The starting design is a nanobody that rests its framework and binding loops against strands and loops of its target, the cyanobacterial ribosomal protein S18-alanine N-acetyltransferase, with CDR3 reaching a helix. All structures and binding effects here are computed, not measured.

Target sequence: MNRLEIEPLTAERLSAAVELDRRCLGGLWTLDGYRRELESPNSDLLILQGMGNREQEIDEGALIPNFLLGLGCLWAIADEAHITLLLIHPDYRRQGLGQLLLTELLSSAWRRELRWATLEVRVSNQAAIALYQQFGFETAGRRKRYYQDNGEDALILWRGGLQHPDFSKTLQQWRRVAIDRLQQCNWQVGRDRHMTNS

Starting nanobody: QVQLVESGGGSVQAGGSLRLSCAASGSNFSFDEMGWYRQAPGKQRELVAAIYSEGASFYADFVKGRFTISRDNAKNTVYLQMNSLKPEDTAVYYCKALDDNPRGGPYVPLYWGQGTQVTVSS

Modelled complex:
């Protein structure tokens, strides 16, 4: 079973974040962009990475793969969490990584006392839309021809109730579901890790 | 430097209407999102409505169709038409604007107005 860690992005992993951005988005954010974002007190950057063991080390002496499995970002703007990135490595989709990453982004929004989460998503991205709907996001509108590469519309999604008294219990339930799904895909998630700085 | 200036606040009786305006001055920016927040005494600032450059809008649940947000991009101005006002709508109303970020970088400047008082008496 492969170990999986979710943690804040660090300066040592900036190049890995840029590579995942290139694979998923064609290079939307630059290295300097990620560095500035890392330094912002109003931004949370979370990464998913596999923790190899010595028997599975197959890359140039590295104990850990040089690539990330996922990258998520939120911006804290007023009382709103703007989810600006939710990237999963293309070869590792449909295993629950997106569910775990979104759960931890919303956990950070809850700890920051934010009341809303919002995002844009391509109208053709049915998998992402379904994921957001499972987390209680609702369609608020549509931005026509929002994406320049192909002229595609974006859906605008909003999720309220982040400070409802039951929301922390809902986060625990979402985390449990994500961990169980990942275990069925041979991922062992670090259960006792504490993300005090995200 | 960008400045947001609210106007249109004042006192009205319950059931009345007010129209707030917020004009951006100091530069000819194109803002991606503009909106209205409010803060009652002793409470946190809370979202009222947001509007995107294409005209799509979002409203907090307590609005319940009583308020309408609109914008005039040529004037860099956002409006809030408030109808059927209730005493619980009494607050300072703040204009918010987010600068246009074409996704070339992670930082988006956030600007706030100084606020305009709305008072609704029973």
């Amino acid at each position: 079973m492969n170990r999986l860690e979710i943690e804040p992005l660090t300066a040592e992993r900036l190049s890995a974040a840029v590579e995942l951005d290139r694979r998923c988005l064609g290079g939307l954010w630059t290295l300097d962009g990620y560095r500035r974002e890392l330094e912002s007190p109003n931004s949370d950057l979370l990464i998913l990475q596999g923790m190899g063991n010595r028997e599975q080390e197959i890359d140039e002496g590295a104990l850990i793969p040089n690539f990330l499995l996922g990258l998520g970002c939120l911006w804290a703007i007023a009382d709103e969490a703007h989810i600006t990135l939710l990237l999963i490595h293309p070869d590792y989709r449909r295993q629950g990584l997106g569910q775990l990453l979104l759960t931890e982004l919303l956990s950070s929004a809850w700890r920051r006392e934010l009341r809303w989460a919002t995002l844009e998503v391509r109208v053709s991205n049915q998998a992402a839309i379904a994921l957001y709907q499972q987390f209680g996001f609702e369609t608020a509108g549509r931005r026509k021809r929002y994406y320049q590469d192909n002229g595609e519309d974006a859906l605008i999604l909003w999720r309220g109730g982040l400070q409802h008294p039951d929301f922390s219990k809902t986060l625990q339930q979402w985390r449990r579901v994500a961990i169980d799904r990942l275990q069925q895909c041979n991922w062992q998630v670090g259960r006792d890790r504490h993300m005090t700085n995200s | 430097q960008v400045q947001l200036v609210e106007s249109g606040g004042g006192s009205v009786q319950a059931g009345g209407s007010l129209r707030l305006s917020c004009a951006a001055s100091g530069s000819n920016f194109s803002f991606d999102e503009m909106g209205w927040y409010r803060q009652a005494p002793g409470k946190q600032r809370e979202l009222v409505a947001a509007i995107y450059s294409e005209g799509a809008s979002f409203y907090a649940d307590f609005v319940k169709g009583r308020f309408t947000i609109s914008r005039d991009n040529a004037k860099n101005t956002v409006y809030l038409q408030m109808n059927s006002l209730k005493p619980e709508d009494t607050a300072v109303y703040y204009c918010k604007a987010l600068d246009d970020n074409p996704r070339g970088g992670p930082y988006v400047p956030l600007y706030w107005g100084q606020g305009t008082q709305v008072t609704v008496s029973s």

Numbering runs sequentially along each chain, without an antibody scheme. The binder's Asp32 and Glu54 form salt bridges with the target's Arg143, while its Tyr52 and Phe58 cover the target's Trp158. Mutations are always in the binder, and each mutant is built from the best design so far.

## Mutant 1

Q: Imagine the starting design with Phe58Tyr and Leu110Phe. How would its affinity compare?

A: Predicted affinity is much lower, and no reliable pose emerges. Phe58 lies against the target's Trp116, Ala140 and Trp158, and Leu110 against its Ile77. An added hydroxyl or a bulkier ring may crowd these spots.

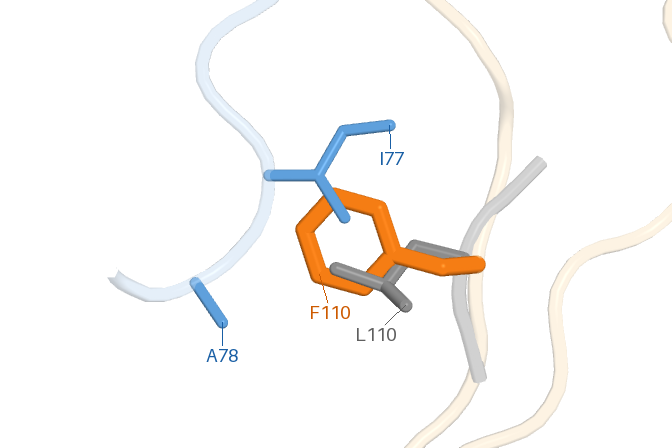
Leu110Phe overlaid on the earlier pose near target Ile77 and Ala78, with the old side chain gray, the new orange and the target blue. Only one of the repeated predictions is pictured each time, with dashes for its possible hydrogen bonds; some don't hold up in repeat predictions, and the text doesn't count them.

## Mutant 2

Q: Does the binder attach better after Glu54Gln?

A: No, it is predicted to attach far less well, and its placement becomes uncertain. Glutamine keeps the shape of this CDR2 glutamate but not its charge, suggesting that the salt bridge to the target's Arg143 matters greatly.

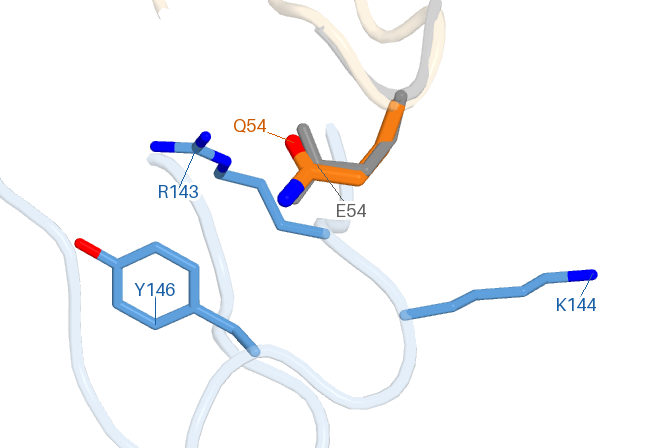
Glu54Gln overlaid on the earlier pose near target Arg143, Lys144 and Tyr146.

## Mutant 3

Q: Is binding gained or reduced with Glu33Asp, Tyr52Thr and Arg103Lys?

A: Predicted binding is greatly reduced, with no dependable pose. Tyr52 touches the target's Arg143 and Ile156 and hydrogen-bonds to its Trp158, a reach threonine probably cannot match. The other mutations conserve charge but may contribute.

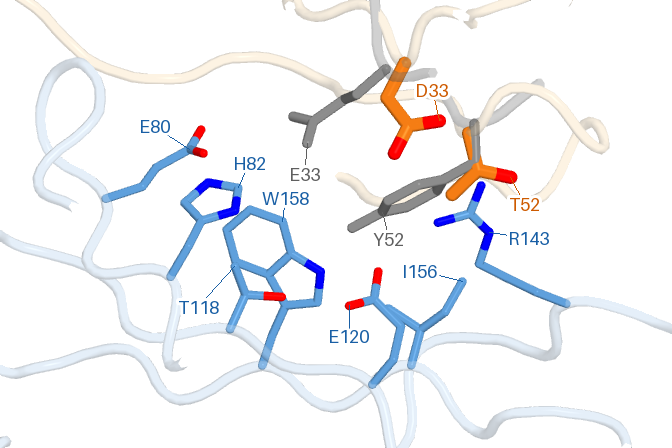
Tyr52Thr and Glu33Asp overlaid on the earlier pose near target Glu80, Arg143 and Trp158.

## Mutant 4

Q: How would affinity compare with Glu54Leu and Val108Ile?

A: Predicted affinity is much lower, and the model cannot place the binder reliably. Like glutamine, leucine cannot form the salt bridge to the target's Arg143. The effect of enlarging Val108, against the target's Trp75, cannot be separated out.

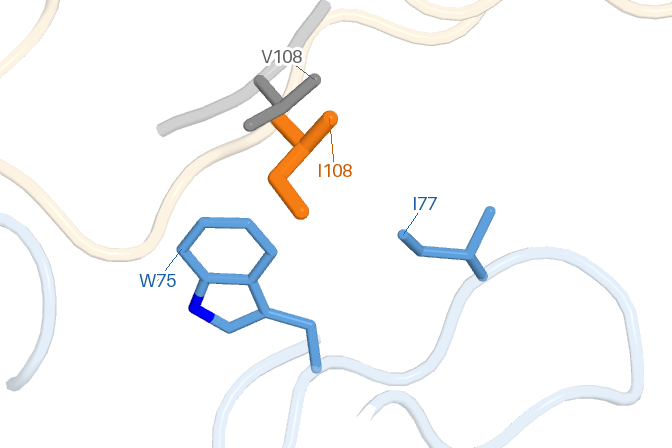
Val108Ile overlaid on the earlier pose near target Trp75 and Ile77.

## Mutant 5

Q: Does Asp32Lys help the binder attach?

A: No, it is predicted to attach less well. This CDR1 position trades a salt bridge with the target's Arg143 for one with its Glu120. The binder's Asp100 picks up Arg143, but a positive lysine lying against that arginine probably carries a cost.

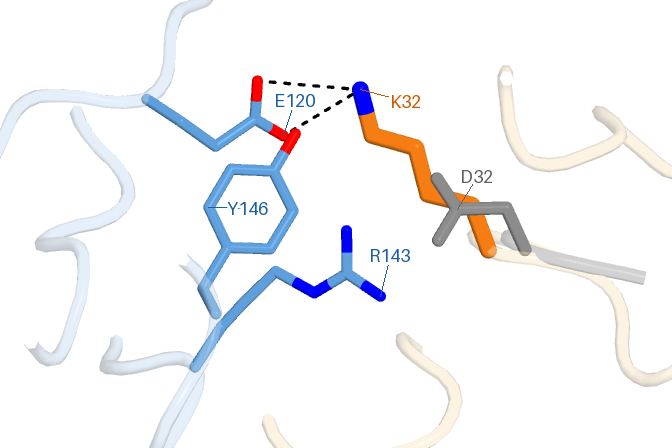
Asp32Lys near target Glu120, Arg143 and Tyr146.

## Mutant 6

Q: Do Asp100Tyr and Gly105Pro bring a gain or a loss of binding?

A: A predicted gain, making this the best design so far. Asp100 has no lasting contact, whereas tyrosine rests on the target's Trp75. Gly105 only grazes the target, whereas proline fits against its Trp29, Gly33 and Glu37 and may stiffen CDR3. Either mutation or both could be responsible.

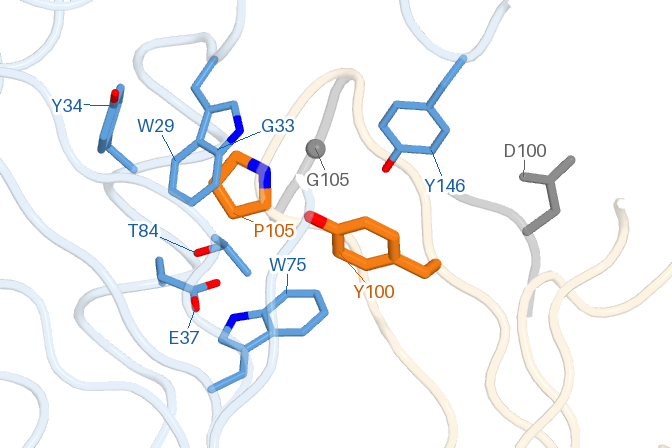
Gly105Pro and Asp100Tyr near target Trp29, Gly33, Glu37 and Trp75.

## Mutant 7

Q: Imagine adding only Phe58Val. How would affinity compare?

A: Predicted affinity is lower. Valine keeps contact with the target's Trp158 but loses its Trp116 and Ala140. The binder's Ala56 newly meets the target's Gly141, yet this apparently cannot replace a ring spanning the hydrophobic patch.

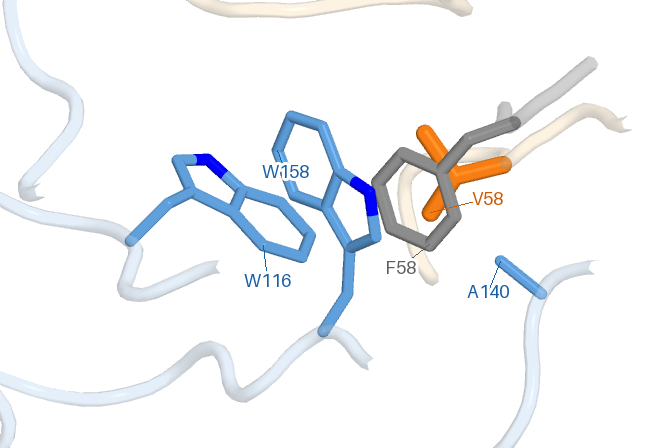
Phe58Val near target Trp116, Ala140 and Trp158.

## Mutant 8

Q: Is attachment better after Ala56Gly, Phe58Tyr and Pro105Ile?

A: No, predicted attachment is far weaker, and the pose is unreliable. Tyrosine at 58 again accompanies a large loss, though never alone. Glycine may loosen CDR2, and removing Pro105 may disturb the fit against the target's helix.

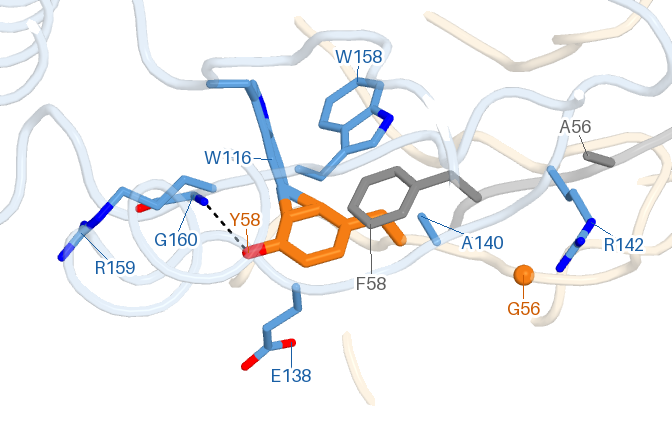
Phe58Tyr and Ala56Gly near target Trp116, Ala140, Arg142 and Trp158.

## Mutant 9

Q: Is binding gained or reduced with Tyr100Leu and Tyr107Glu?

A: Neither; predicted binding is about the same, and the mutations are not kept. Leucine still touches the target's Trp75, so an aliphatic side chain may suffice. Position 107 has no stable contact either way, and the binder's Tyr37 slips off the target's Ala78.

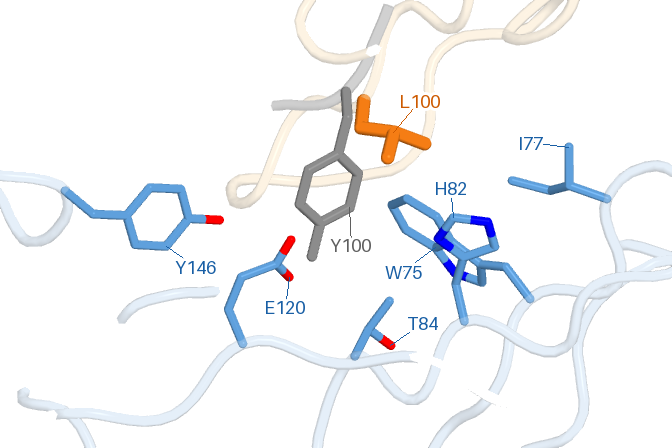
Tyr100Leu near target Trp75, Ile77 and His82.

## Mutant 10

Q: What would Glu33Ile, Arg103Pro and Pro106Ser do to affinity?

A: Predicted affinity is comparable, so the best design so far stays. Ile33 removes a negative charge near the target's Glu80, and Pro103 settles against its Leu28. Ser106 exchanges contact with the target's Trp75 for a backbone hydrogen bond to its Glu37. Gains and losses may cancel.

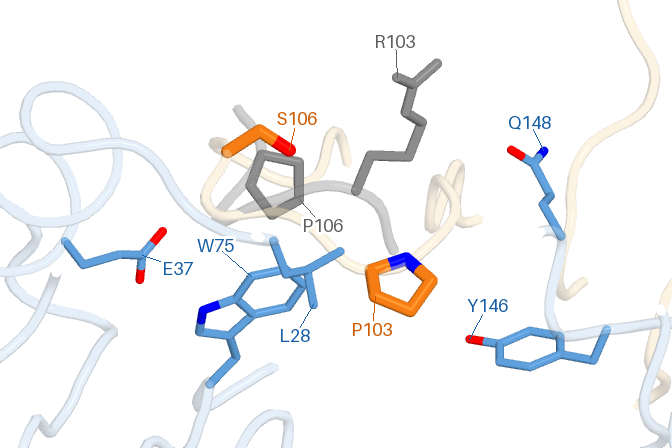
Pro106Ser and Arg103Pro near target Leu28, Glu37 and Trp75.

## Mutant 11

Q: Does the binder hold on better with Tyr52Asn, Tyr100Gly and Gly104Ser?

A: No, its predicted hold is far weaker, with no trustworthy pose. The rings contacting the target's Trp158 and Trp75 disappear together, probably leaving gaps, although Ser104 cannot be cleared of blame.

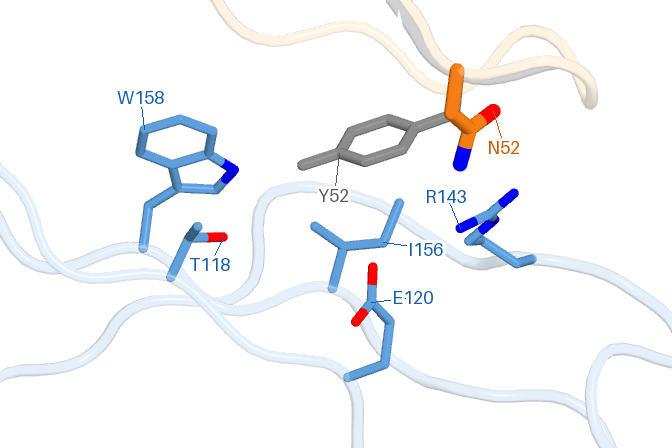
Tyr52Asn overlaid on the earlier pose near target Arg143, Ile156 and Trp158.

## Mutant 12

Q: Does binding rise or fall with Gly104Asp, Pro105Trp and Tyr107Glu?

A: It is predicted to fall. Tryptophan loses proline's contacts with the target's Trp29, Gly33 and Glu37 and merely brushes its Arg36, perhaps being too large for the site. Neither new acid finds a lasting partner.

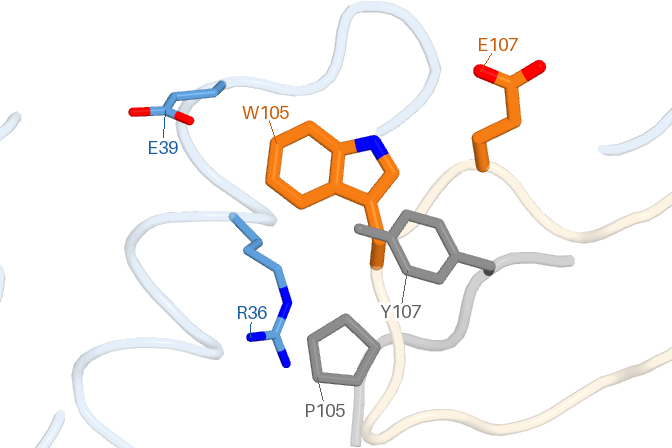
Pro105Trp and Tyr107Glu near target Arg36 and Glu39, with the old binder overlaid on the new pose.

## Mutant 13

Q: Imagine a version with Lys96Trp and Leu98His. How would its affinity compare?

A: Predicted affinity is much lower. Both new residues touch the target's Ile77, but Lys96's salt bridge to its Glu80 is gone. The binder's Tyr52 also loses its hydrogen bond, and Phe58 leaves the target's Trp116, suggesting a wider shift that new CDR3 contacts cannot offset.

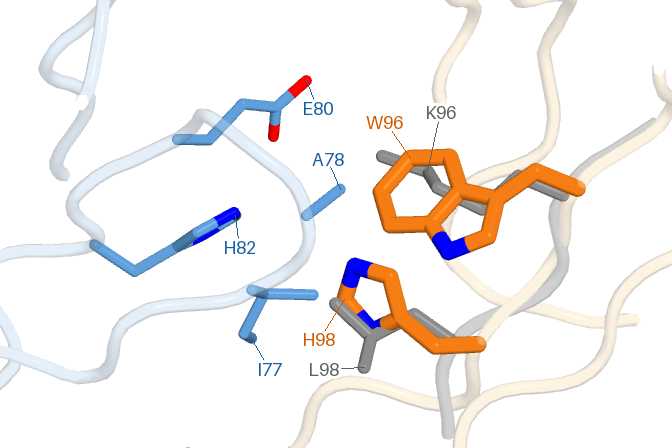
Leu98His and Lys96Trp near target Ile77, Ala78, Glu80 and His82.

## Mutant 14

Q: Do Phe58Trp and Leu110Phe improve attachment?

A: No, predicted attachment is far weaker, and no convincing pose is found. Bigger rings may overfill the sites at the target's Trp116 and Ile77. Since Mutant 1 also carries Leu110Phe, that mutation could explain both losses.

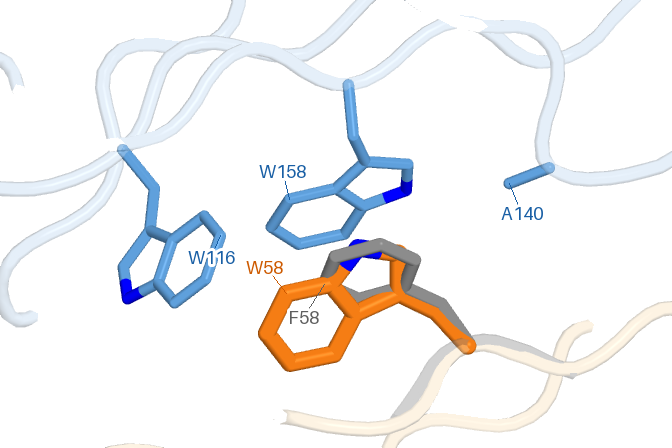
Phe58Trp overlaid on the earlier pose near target Trp116, Ala140 and Trp158.

## Mutant 15

Q: Is binding gained or reduced with Gly104Glu?

A: Gained, by prediction, and this becomes the best design so far. Gly104 skims the target's Trp29, while glutamate makes no lasting contact, so the effect seems indirect. CDR3 may resettle: Pro105 gains a backbone hydrogen bond to the target's Arg36, and Pro106 meets its Ser40.

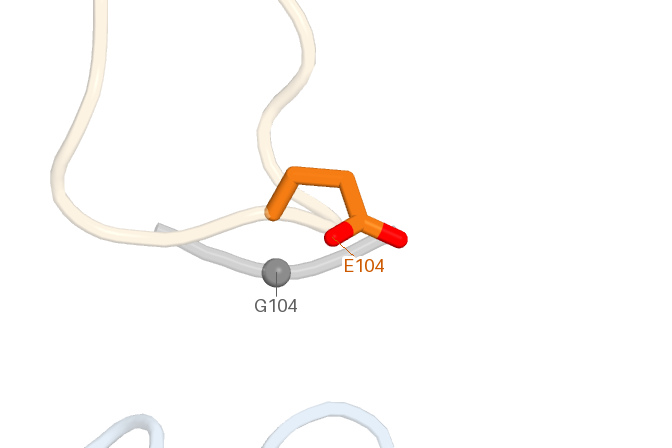
Gly104Glu, with the old binder overlaid on the new pose and no target residue close enough to draw.

## Mutant 16

Q: How would affinity compare after Glu33Arg, Arg103Phe and Leu110Pro?

A: Predicted affinity is higher, and all three carry forward. Arg33 replaces an acid near the target's Glu80 and bridges to its Glu120, despite lying near its positive Arg143. Phe103 keeps contact with the target's Leu28 and adds its Tyr146 and Tyr147, while Pro110 retains its Ile77. Charge pairing and aromatic packing are both plausible causes.

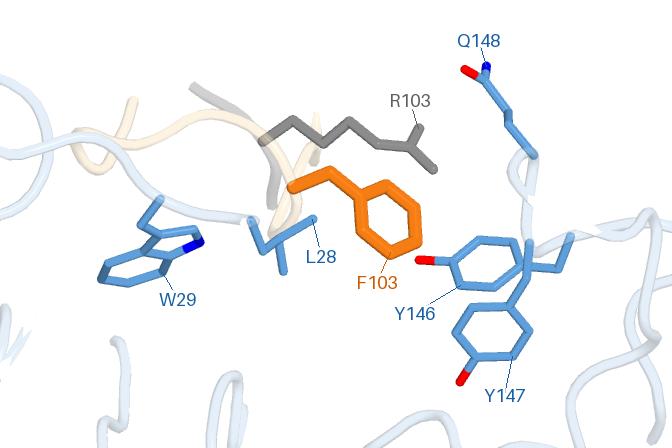
Arg103Phe near target Leu28, Trp29, Tyr146 and Tyr147.

## Mutant 17

Q: Does the binder attach better with Tyr52Pro, Pro106Lys and Tyr107Asp?

A: No, it is predicted to attach far less well, and its position is uncertain. The Tyr52 ring is lost again, and lysine could repel the target's Arg36. Tyr107, once idle, now lies against the target's Asn42, Trp75 and Ile77 and hydrogen-bonds to its Glu37 and Ala76, so replacing it probably costs more than before.

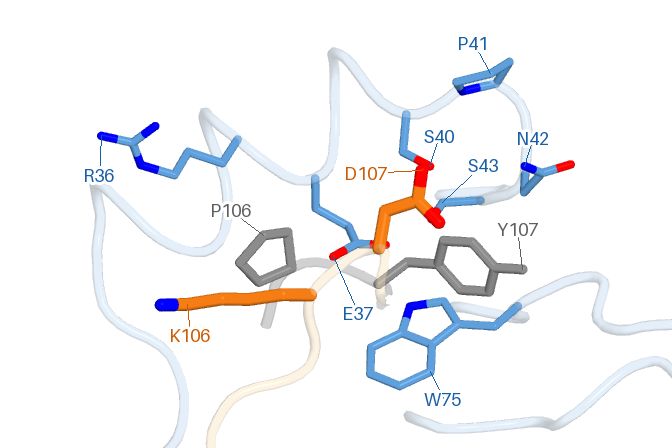
Tyr107Asp and Pro106Lys overlaid on the earlier pose near target Arg36, Glu37, Asn42 and Trp75.

## Mutant 18

Q: Is binding gained or reduced with Ala56Phe, Asn101Met and Pro105Val?

A: Predicted binding is reduced. Phe56 gains contact with the target's Ala140, Gly141 and Ile156, but Met101 finds no partner and Val105 leaves the helix. The binder's Tyr100 also loses the target's Ile77 and His82, suggesting that CDR3 shifts.

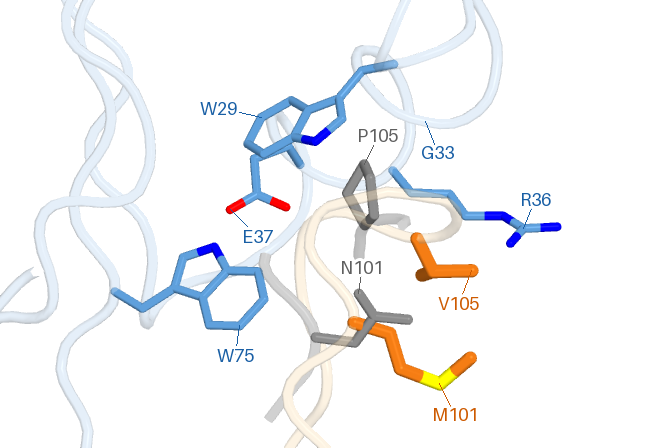
Pro105Val and Asn101Met near target Trp29, Gly33, Glu37 and Trp75.

## What the target wants

The overall best is Mutant 16, carrying Glu33Arg, Asp100Tyr, Arg103Phe, Gly104Glu, Gly105Pro and Leu110Pro. It is predicted to bind far better than the start, with a confidently modelled interface.

Final nanobody: QVQLVESGGGSVQAGGSLRLSCAASGSNFSFDRMGWYRQAPGKQRELVAAIYSEGASFYADFVKGRFTISRDNAKNTVYLQMNSLKPEDTAVYYCKALDYNPFEPPYVPPYWGQGTQVTVSS

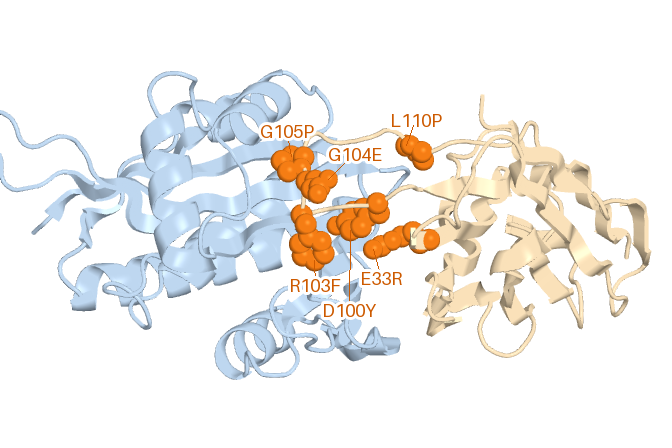
The final complex, target pale blue and binder pale orange, with side chains that differ from the start as orange spheres.

The predictions favor acids at binder positions 32 and 54, facing the target's Arg143, and positive side chains at 33 and 96, facing its Glu120 and Glu80. They favor keeping Tyr52 and Phe58 over the target's Trp158 patch. In CDR3, they favor a hydrophobic residue at 100 and tyrosine at 107 by the target's Trp75, phenylalanine at 103 by its Tyr146 and Tyr147, glutamate at 104, and proline at 105 against its helix.

The clearest changes to avoid, each tested alone, are neutralizing Glu54, reversing Asp32's charge and shrinking Phe58. Evidence from combined mutations also argues against replacing Tyr52, Lys96 or Pro105, or adding bulk at 58 and 110.